Q: A tryptophan sits in a loop of the target, just past two histidines and a proline. The target is a Cupin 2 conserved barrel domain protein from Thermoproteota, with this sequence: MITRPKVVKANEVDILPVENARNTWIRVLISTSEAPTYAMRLFEMDIDGHIDAHSHPWEHEIFVLEGRVRIRVENDIYDLDPYTAIYIPPNKIHEYWNIGNTKAKFLCIIPVKPTLIE

The starting design is a 94-residue minibinder: MSEEERFEAKAKAAAKKVEEYAKQGLSLEEIVEKLEEEFDADYVSGRLDGKDAVLMYEYVPNEEMLLAYIFIIRDKNGKVLYVELETMIMSMLR

The two are predicted to dock like this:
């Protein structure tokens, strides 16, 4: 755990490919090992970007910064423009597409501690 | 032995203890307290599909990966049903 403020420019954070995805990258701005409650990640999806359907015991709080992102949660589909937030509860199946003609970027917050709900 | 194998061995040992404590009638809170004393890991307790459950987990250092096991202990009526071990090895990078 770090105990001092962290300031980091996104373009100086290593970019990593997202597992089980296409044309999709992640920058871990504040990691699960650095902060006690939340981690902050920046996702970048190129044209035709896709993240395979998956679920896990933590939630997502997502804010779209640019582009247009389609997110499926279970059987529901949401098309998100910039400056749109979505909450994805723990243990829900979810899947992502870049449906725009430009790169899409969204901020993604996850808790450090997994959650059992339901 | 890998981190995954080491955690799996710990989780299997913990599962036997969970079953033992549940049969002795310990509450979910008491079971978590025992696990915290006996096994070095982190724990979340709650309900999953109407059953009492405990999630036992560790982060793998420098890999952004969660190793987790879920123990399902009681049915929705509060009777001891079984201890079910569900393994999750999950990348935090998605």

How does it meet that tryptophan?

A: Everything said here about structures and binding comes from computed predictions, not from measurement. The tryptophan, target Trp58, touches binder Leu66, Met90 and Met92. The binder's tail continues with Leu93 against target Ile26 and Arg94 against target His54, while its backbone hydrogen-bonds to target Arg41. On the binder's strands, Leu55 meets target Pro57, Pro114 and Leu116, and Tyr57 also rests on Pro114.

Q: What happens with p.Tyr43Gln + p.Leu48Phe + p.Leu55Pro?

A: This candidate is predicted to be deleterious, so the starting design remains the incumbent, the best so far. No reliable bound arrangement emerges. Binder Tyr43 and Leu48 only graze the target, whereas Leu55 covers a hydrophobic patch. Proline there plausibly disrupts both that packing and the strand, though the edits are not separated.

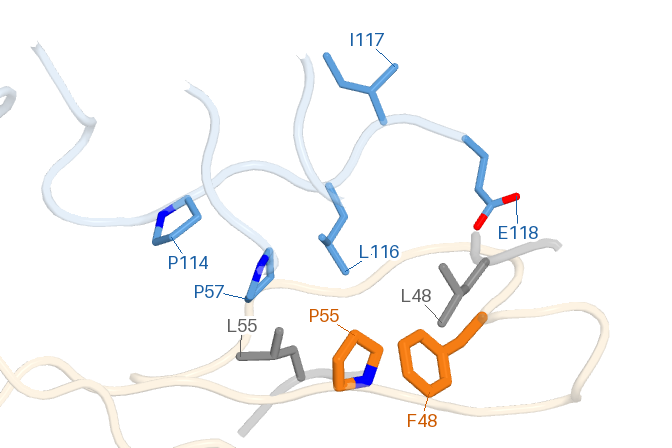
Binder edits p.Leu55Pro and p.Leu48Phe near target Pro57, Pro114 and Leu116, with old side chains gray, new ones orange and target residues blue. Here and below, any dashes link polar atoms that lie close in one sampled model; the text follows the consensus of the predictions, so the two can differ.

Q: And p.Tyr43Phe + p.Tyr59Pro + p.Asn62Gly?

A: The set is computed to be favorable and becomes the incumbent. Binder Tyr59 gives up its packing against target Thr32 and Val112 and its hydrogen bond to the Val112 backbone, and none of the new residues touches the target steadily. However, binder Glu64 and Met92 now reach Thr32, with Glu64 bonding to its backbone. The benefit may therefore be indirect, through a reshaped turn between the second and third strands.

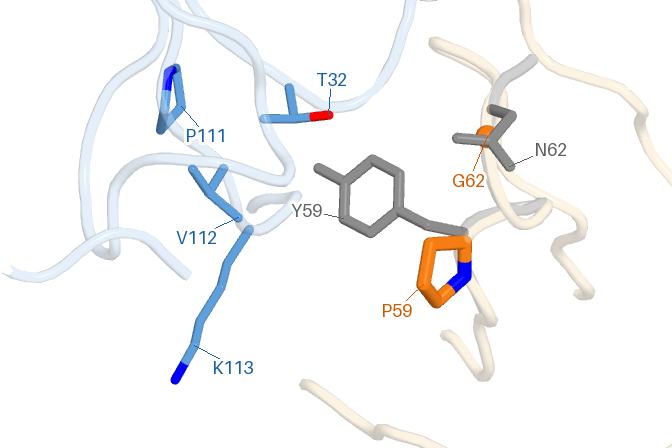
Binder edits p.Tyr59Pro and p.Asn62Gly with target Thr32 and Val112.

Q: How does p.Glu64Lys + p.Met88Ala fare?

A: It is expected to hurt badly, and the binder cannot be placed with confidence. In the incumbent, binder Glu64 lies against target Val28, Ser31 and Thr32 and hydrogen-bonds to Thr32, while binder Met88 has no steady partner. Lysine's side chain cannot accept hydrogen bonds, making it the likelier cause.

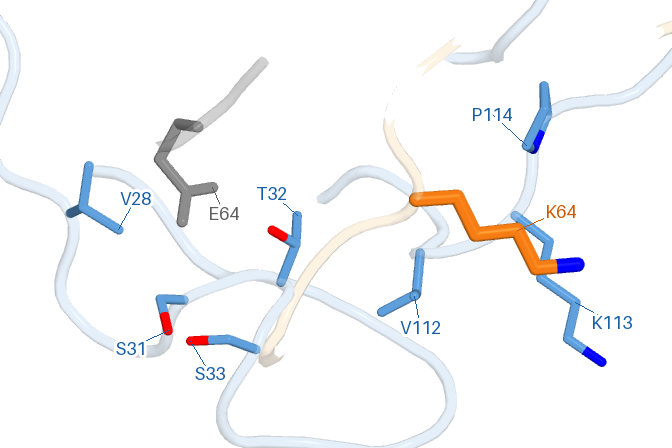
Binder edit p.Glu64Lys, laid onto the incumbent's pose, near target Val28, Ser31 and Thr32.

Q: What about p.Tyr57Val + p.Met90Pro?

A: This pair is predicted to weaken binding. Binder Val57 still touches target Pro114, but binder Pro90 keeps only target Trp58, losing methionine's contact with target Pro57. New packing appears elsewhere, yet binder Glu64 lets go of target Thr32. Proline may distort its strand enough to shift the binder.

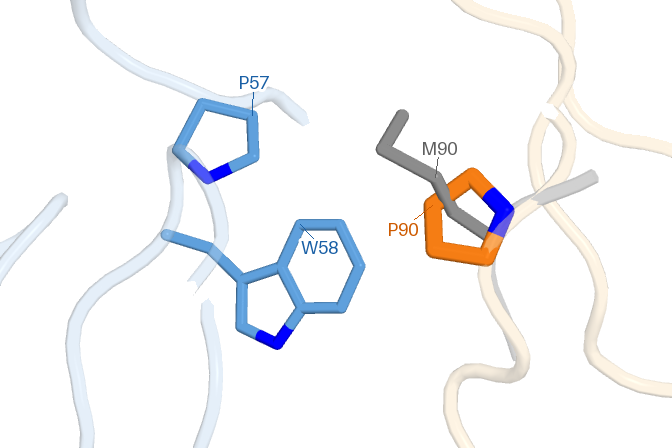
Binder edit p.Met90Pro beside target Pro57 and Trp58.

Q: What does p.Leu48Tyr + p.Leu93Ile do?

A: It is computed to be unfavorable. Binder Leu48 rests on target Asn91 and bonds through its backbone to target Glu118, while binder Leu93 touches target Ile26. The candidate's placement is too uncertain to show whether the larger ring or the altered branching is responsible.

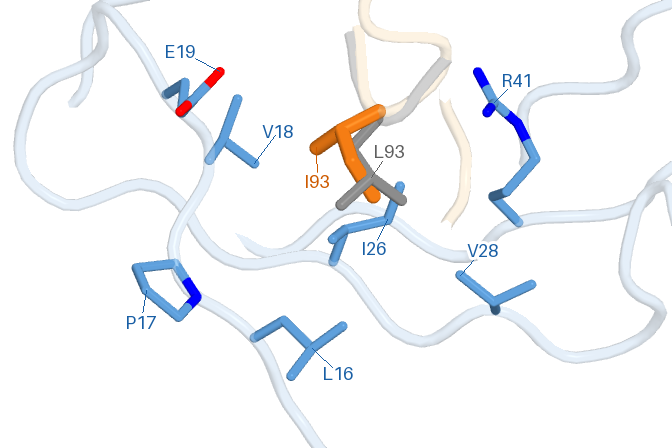
Binder edit p.Leu93Ile near target Leu16, Ile26 and Val28.

Q: And p.Leu93His + p.Arg94Gln?

A: These edits are predicted to strengthen binding greatly, and both are carried forward. Binder His93 keeps target Ile26 and adds Val28. Binder Gln94 leaves target Val18 but retains His54, hydrogen-bonds to the backbone of target Glu19, and uses its own backbone to bond to target His56 and His60. Meanwhile, binder Glu63 takes over target Thr32 from Glu64, which now sits near the like-charged Glu19. The polar tail seems to suit this histidine-rich region, although neither edit can be credited alone.

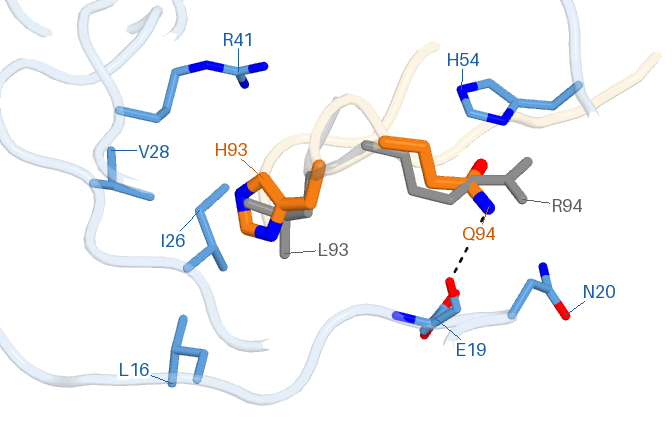
Binder edits p.Arg94Gln and p.Leu93His with target Glu19, Ile26, Val28 and His54.

Q: What comes of p.Glu63Lys?

A: It is predicted to destabilize the complex. The lysine forms a salt bridge with target Glu19 but abandons the hydrogen bonds to target Thr32. Binder Met92 also loses Thr32, and binder Gln94 loses its bond to target His56. The new charge pair apparently does not repay those losses.

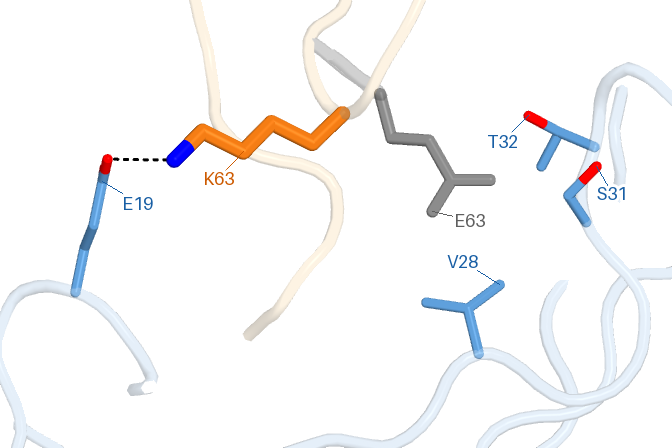
Binder edit p.Glu63Lys with target Glu19 and Thr32.

Q: How about p.Arg47Lys + p.His93Tyr?

A: This candidate is predicted to be strongly deleterious, with no dependable binding geometry. In the incumbent, binder Arg47 leans on target Glu118, and binder His93 on target Ile26 and Val28. Tyrosine may be too long for that spot, but the lysine could contribute too.

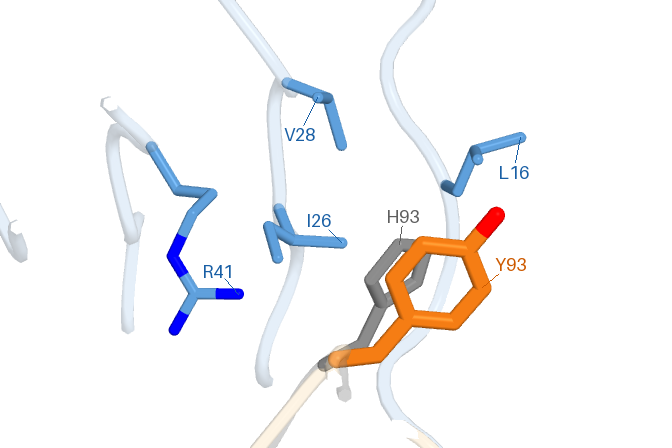
Binder edit p.His93Tyr near target Ile26, Val28 and Arg41.

Q: What is the outcome for p.Leu55Gln + p.Tyr57Trp?

A: It is expected to hurt considerably. Binder Trp57 keeps target Pro114 and adds Lys113, but binder Gln55 holds only target Leu116, losing both prolines. Binder Arg47 and Leu48 also slip off their partners. A polar amide is probably a poor substitute for leucine against nonpolar proline rings.

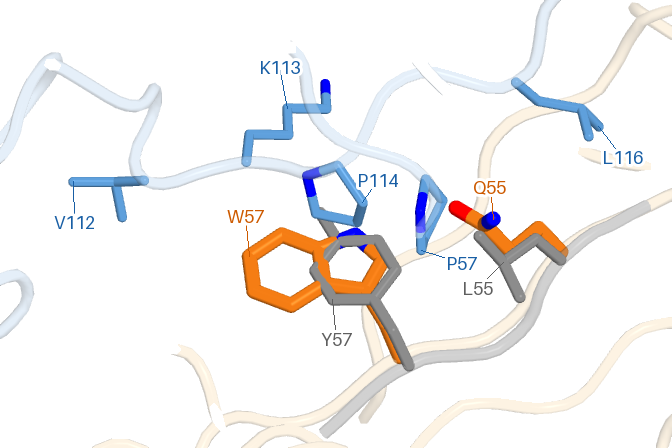
Binder edits p.Leu55Gln and p.Tyr57Trp with target Pro57, Lys113, Pro114 and Leu116.

Q: And p.Glu63Gln?

A: It is computed to be unfavorable. Glutamine has nearly the same shape, yet the hydrogen bonds to target Thr32 vanish, and added packing by binder Val44 and Tyr69 does not compensate. Together with the lysine result, this suggests that Thr32 prefers a carboxylate, a stronger hydrogen-bond acceptor.

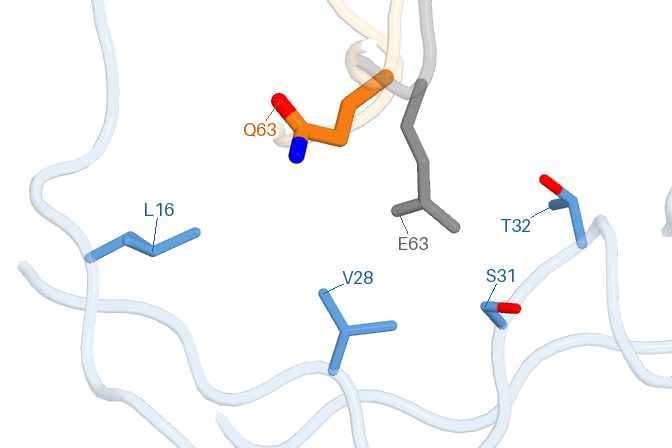
Binder edit p.Glu63Gln near target Ser31 and Thr32.

Q: Where does p.Leu48Lys + p.Val83Pro lead?

A: The pair is predicted to weaken binding sharply. Binder position 48 loses target Asn91 and merely brushes Glu118. Binder position 83 has no steady contact either way, but proline removes a backbone hydrogen-bond donor from its strand. Binder Met90 gains target Pro57 and Trp58 while binder Glu63 loses its bonds to target Thr32, suggesting a wider shift.

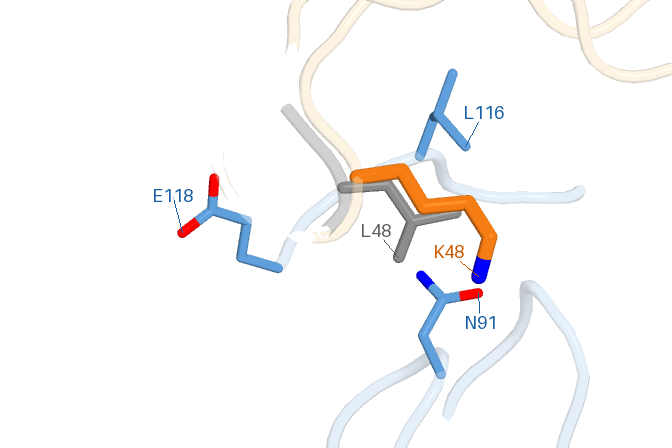
Binder edit p.Leu48Lys with target Asn91, Leu116 and Glu118.

Q: What about p.Tyr69Pro + p.Gln94Phe?

A: This is computed to be highly unfavorable. Binder Phe94 touches target Val18 and His54, and its backbone bonds to target Arg41, but glutamine's bonds to target Glu19, His56 and His60 disappear. Binder His93 also loses target Val28. Binder position 69 goes from glancing contacts to none that persist, so any harm from that proline probably comes through its strand.

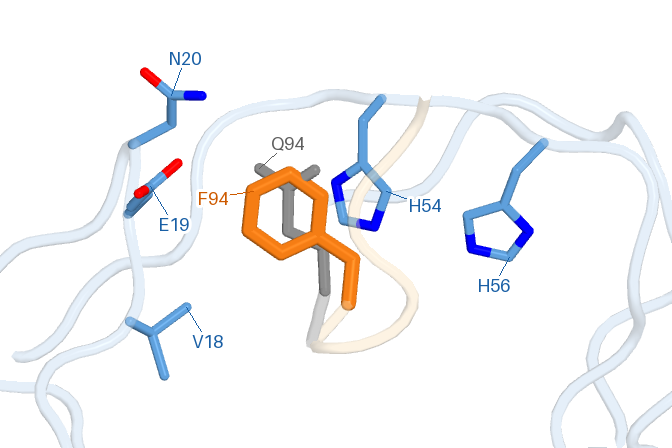
Binder edit p.Gln94Phe near target Val18, Glu19, His54 and His56.

Q: How does p.Met90Tyr + p.Met92Tyr + p.His93Met compare?

A: It is predicted to destabilize the complex markedly. Each new residue gains contacts: Tyr90 with target His54 and Trp58, Tyr92 with the target Val112 backbone, and Met93 with target Leu16. Yet binder Gln94 loses its backbone bonds to target His56 and His60. The added bulk may push the end of the tail out of position.

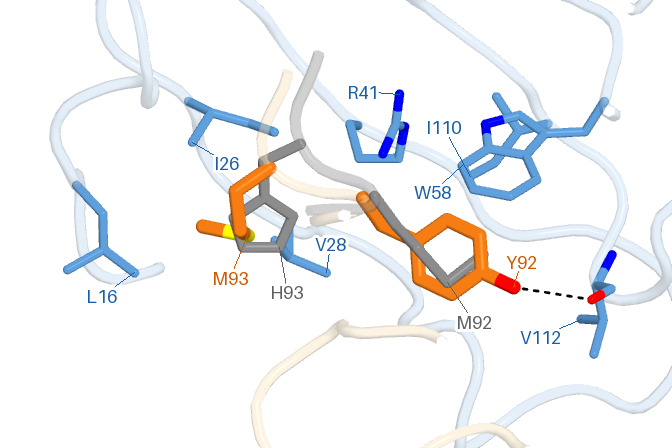
Binder edits p.Met92Tyr and p.His93Met with target Leu16, Trp58 and Val112.

Q: And p.Val54Ile + p.Met90Ile + p.Gln94Val?

A: The combination is expected to hurt a great deal. Binder position 54 only skims target Leu116 before and after. Binder Ile90 trades target His56 for Pro57 and Trp58. Binder Val94 keeps the histidine contacts but has no side-chain donor for the target Glu19 backbone. Either loss may matter, though the contacts hardly explain so large a drop.

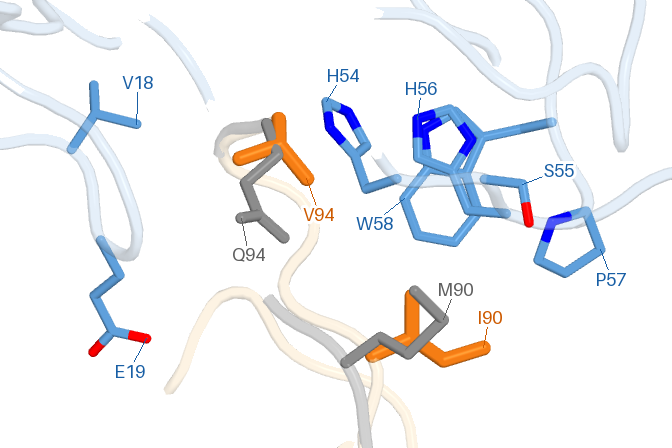
Binder edits p.Gln94Val and p.Met90Ile with target Glu19, His56, Pro57 and Trp58.

Q: What does p.Met92Arg do?

A: It is predicted to be beneficial and joins the incumbent. Arginine preserves the packing against target Trp58 and Ile110 and the backbone bond to target Arg41. It gives up target Thr32 but adds hydrogen bonds to the backbone of target Pro111 and Val112. Its long stem seems to stand in for methionine while its guanidinium tip reaches carbonyl oxygens. Binder Glu63 also settles against Thr32, and binder Tyr69 against target Leu116.

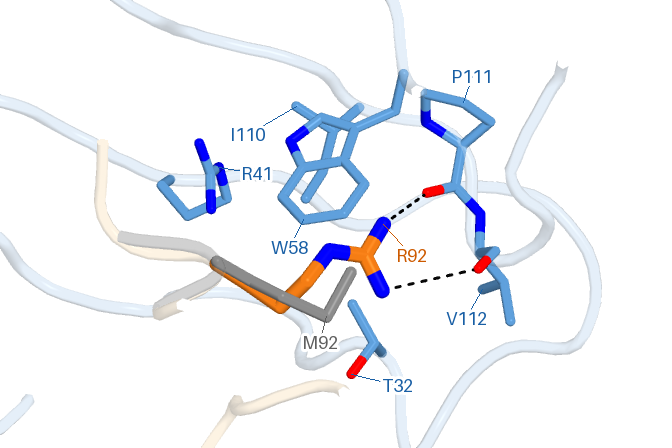
Binder edit p.Met92Arg with target Trp58, Ile110, Pro111 and Val112.

Q: What about p.Lys12Glu?

A: It is predicted to be neutral, so the incumbent stays. This position on the binder's helix has no lasting contact with the target in either form, which likely explains why reversing its charge matters little.

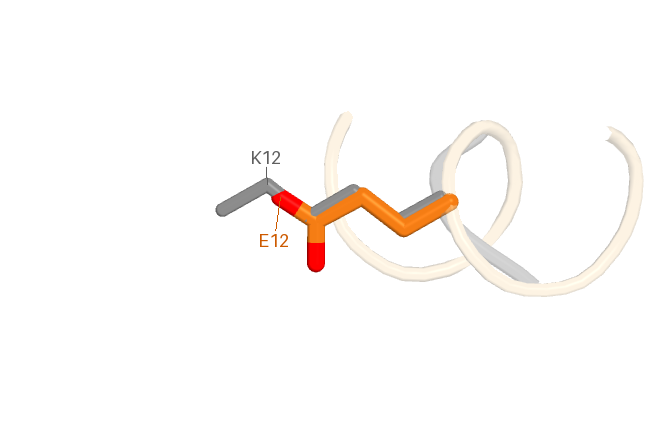
Binder edit p.Lys12Glu, with no target residue close enough to draw.

Q: How does p.Gly50Ala + p.Leu67Ile + p.Met90Trp fare?

A: It is predicted to be severely deleterious. Binder Ala50 loses glycine's backbone bond to target Glu118, while binder Ile67 keeps target Pro57. Binder Trp90 spreads from target His56 onto Ser55 and Trp58, but binder Leu55 loses target Pro114 and binder Tyr69 loses target Leu116. The loop may need glycine's flexibility, or tryptophan may wedge the sheet away.

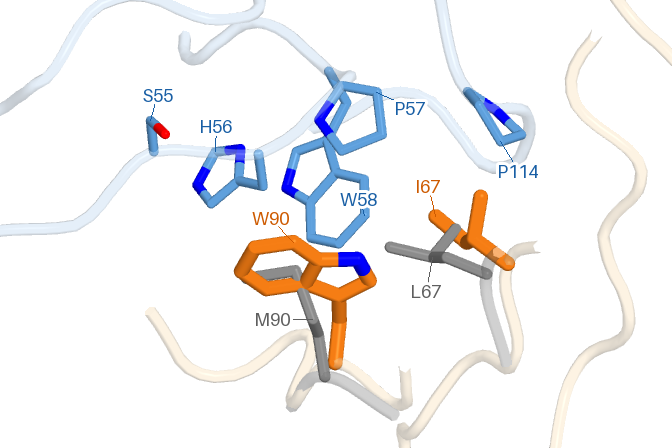
Binder edits p.Met90Trp and p.Leu67Ile with target Ser55, His56, Pro57 and Trp58.

Q: And p.Arg47His?

A: It is expected to make little difference and is not kept. Arginine's packing against target Glu118 gives way to faint contact with target Leu116, Ile117 and Glu118, suggesting that this side chain contributes little.

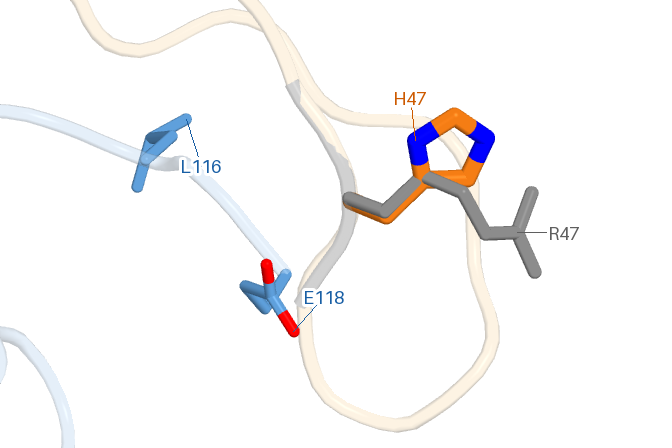
Binder edit p.Arg47His near target Leu116 and Glu118.

Q: Which design comes out best overall?

A: The one carrying p.Tyr43Phe + p.Tyr59Pro + p.Asn62Gly + p.Met92Arg + p.Leu93His + p.Arg94Gln. Its interface is modelled with confidence, and it is predicted to bind far better than the start. Its sequence is: MSEEERFEAKAKAAAKKVEEYAKQGLSLEEIVEKLEEEFDADFVSGRLDGKDAVLMYEPVPGEEMLLAYIFIIRDKNGKVLYVELETMIMSRHQ

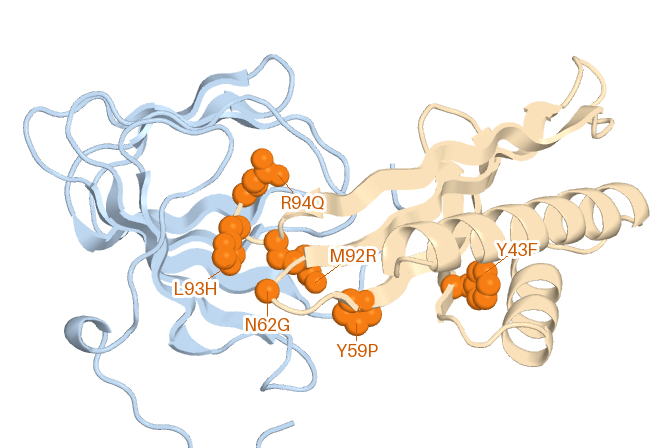
The whole final complex, with the target pale blue, the binder pale orange and side chains that differ from the start as orange spheres.

Q: So what does this target want from a binder?

A: The predictions favor a closely fitted tail whose backbone bonds to target Arg41, His56 and His60. At binder position 92 they favor arginine, which lies against target Trp58 and Ile110 and donates hydrogen bonds to the backbone just beyond. Histidine at 93, against target Ile26 and Val28, and glutamine at 94, against target His54, are favored as a pair.

Elsewhere they favor glutamate at binder position 63 for target Thr32, over both glutamine and lysine. Less directly, combined edits support hydrophobic Leu55 against the target's prolines and Leu116, flexible Met90 against target His56, Leu48 by target Asn91, and Gly50 by target Glu118.

They disfavor the candidates with larger aromatic rings at binder positions 90 to 94, and most of those with proline in a strand, Pro59 being the exception, although all of these come with other edits. Above all, extra packing is not predicted to pay when it costs the hydrogen bonds to the target's Thr32 or its histidines.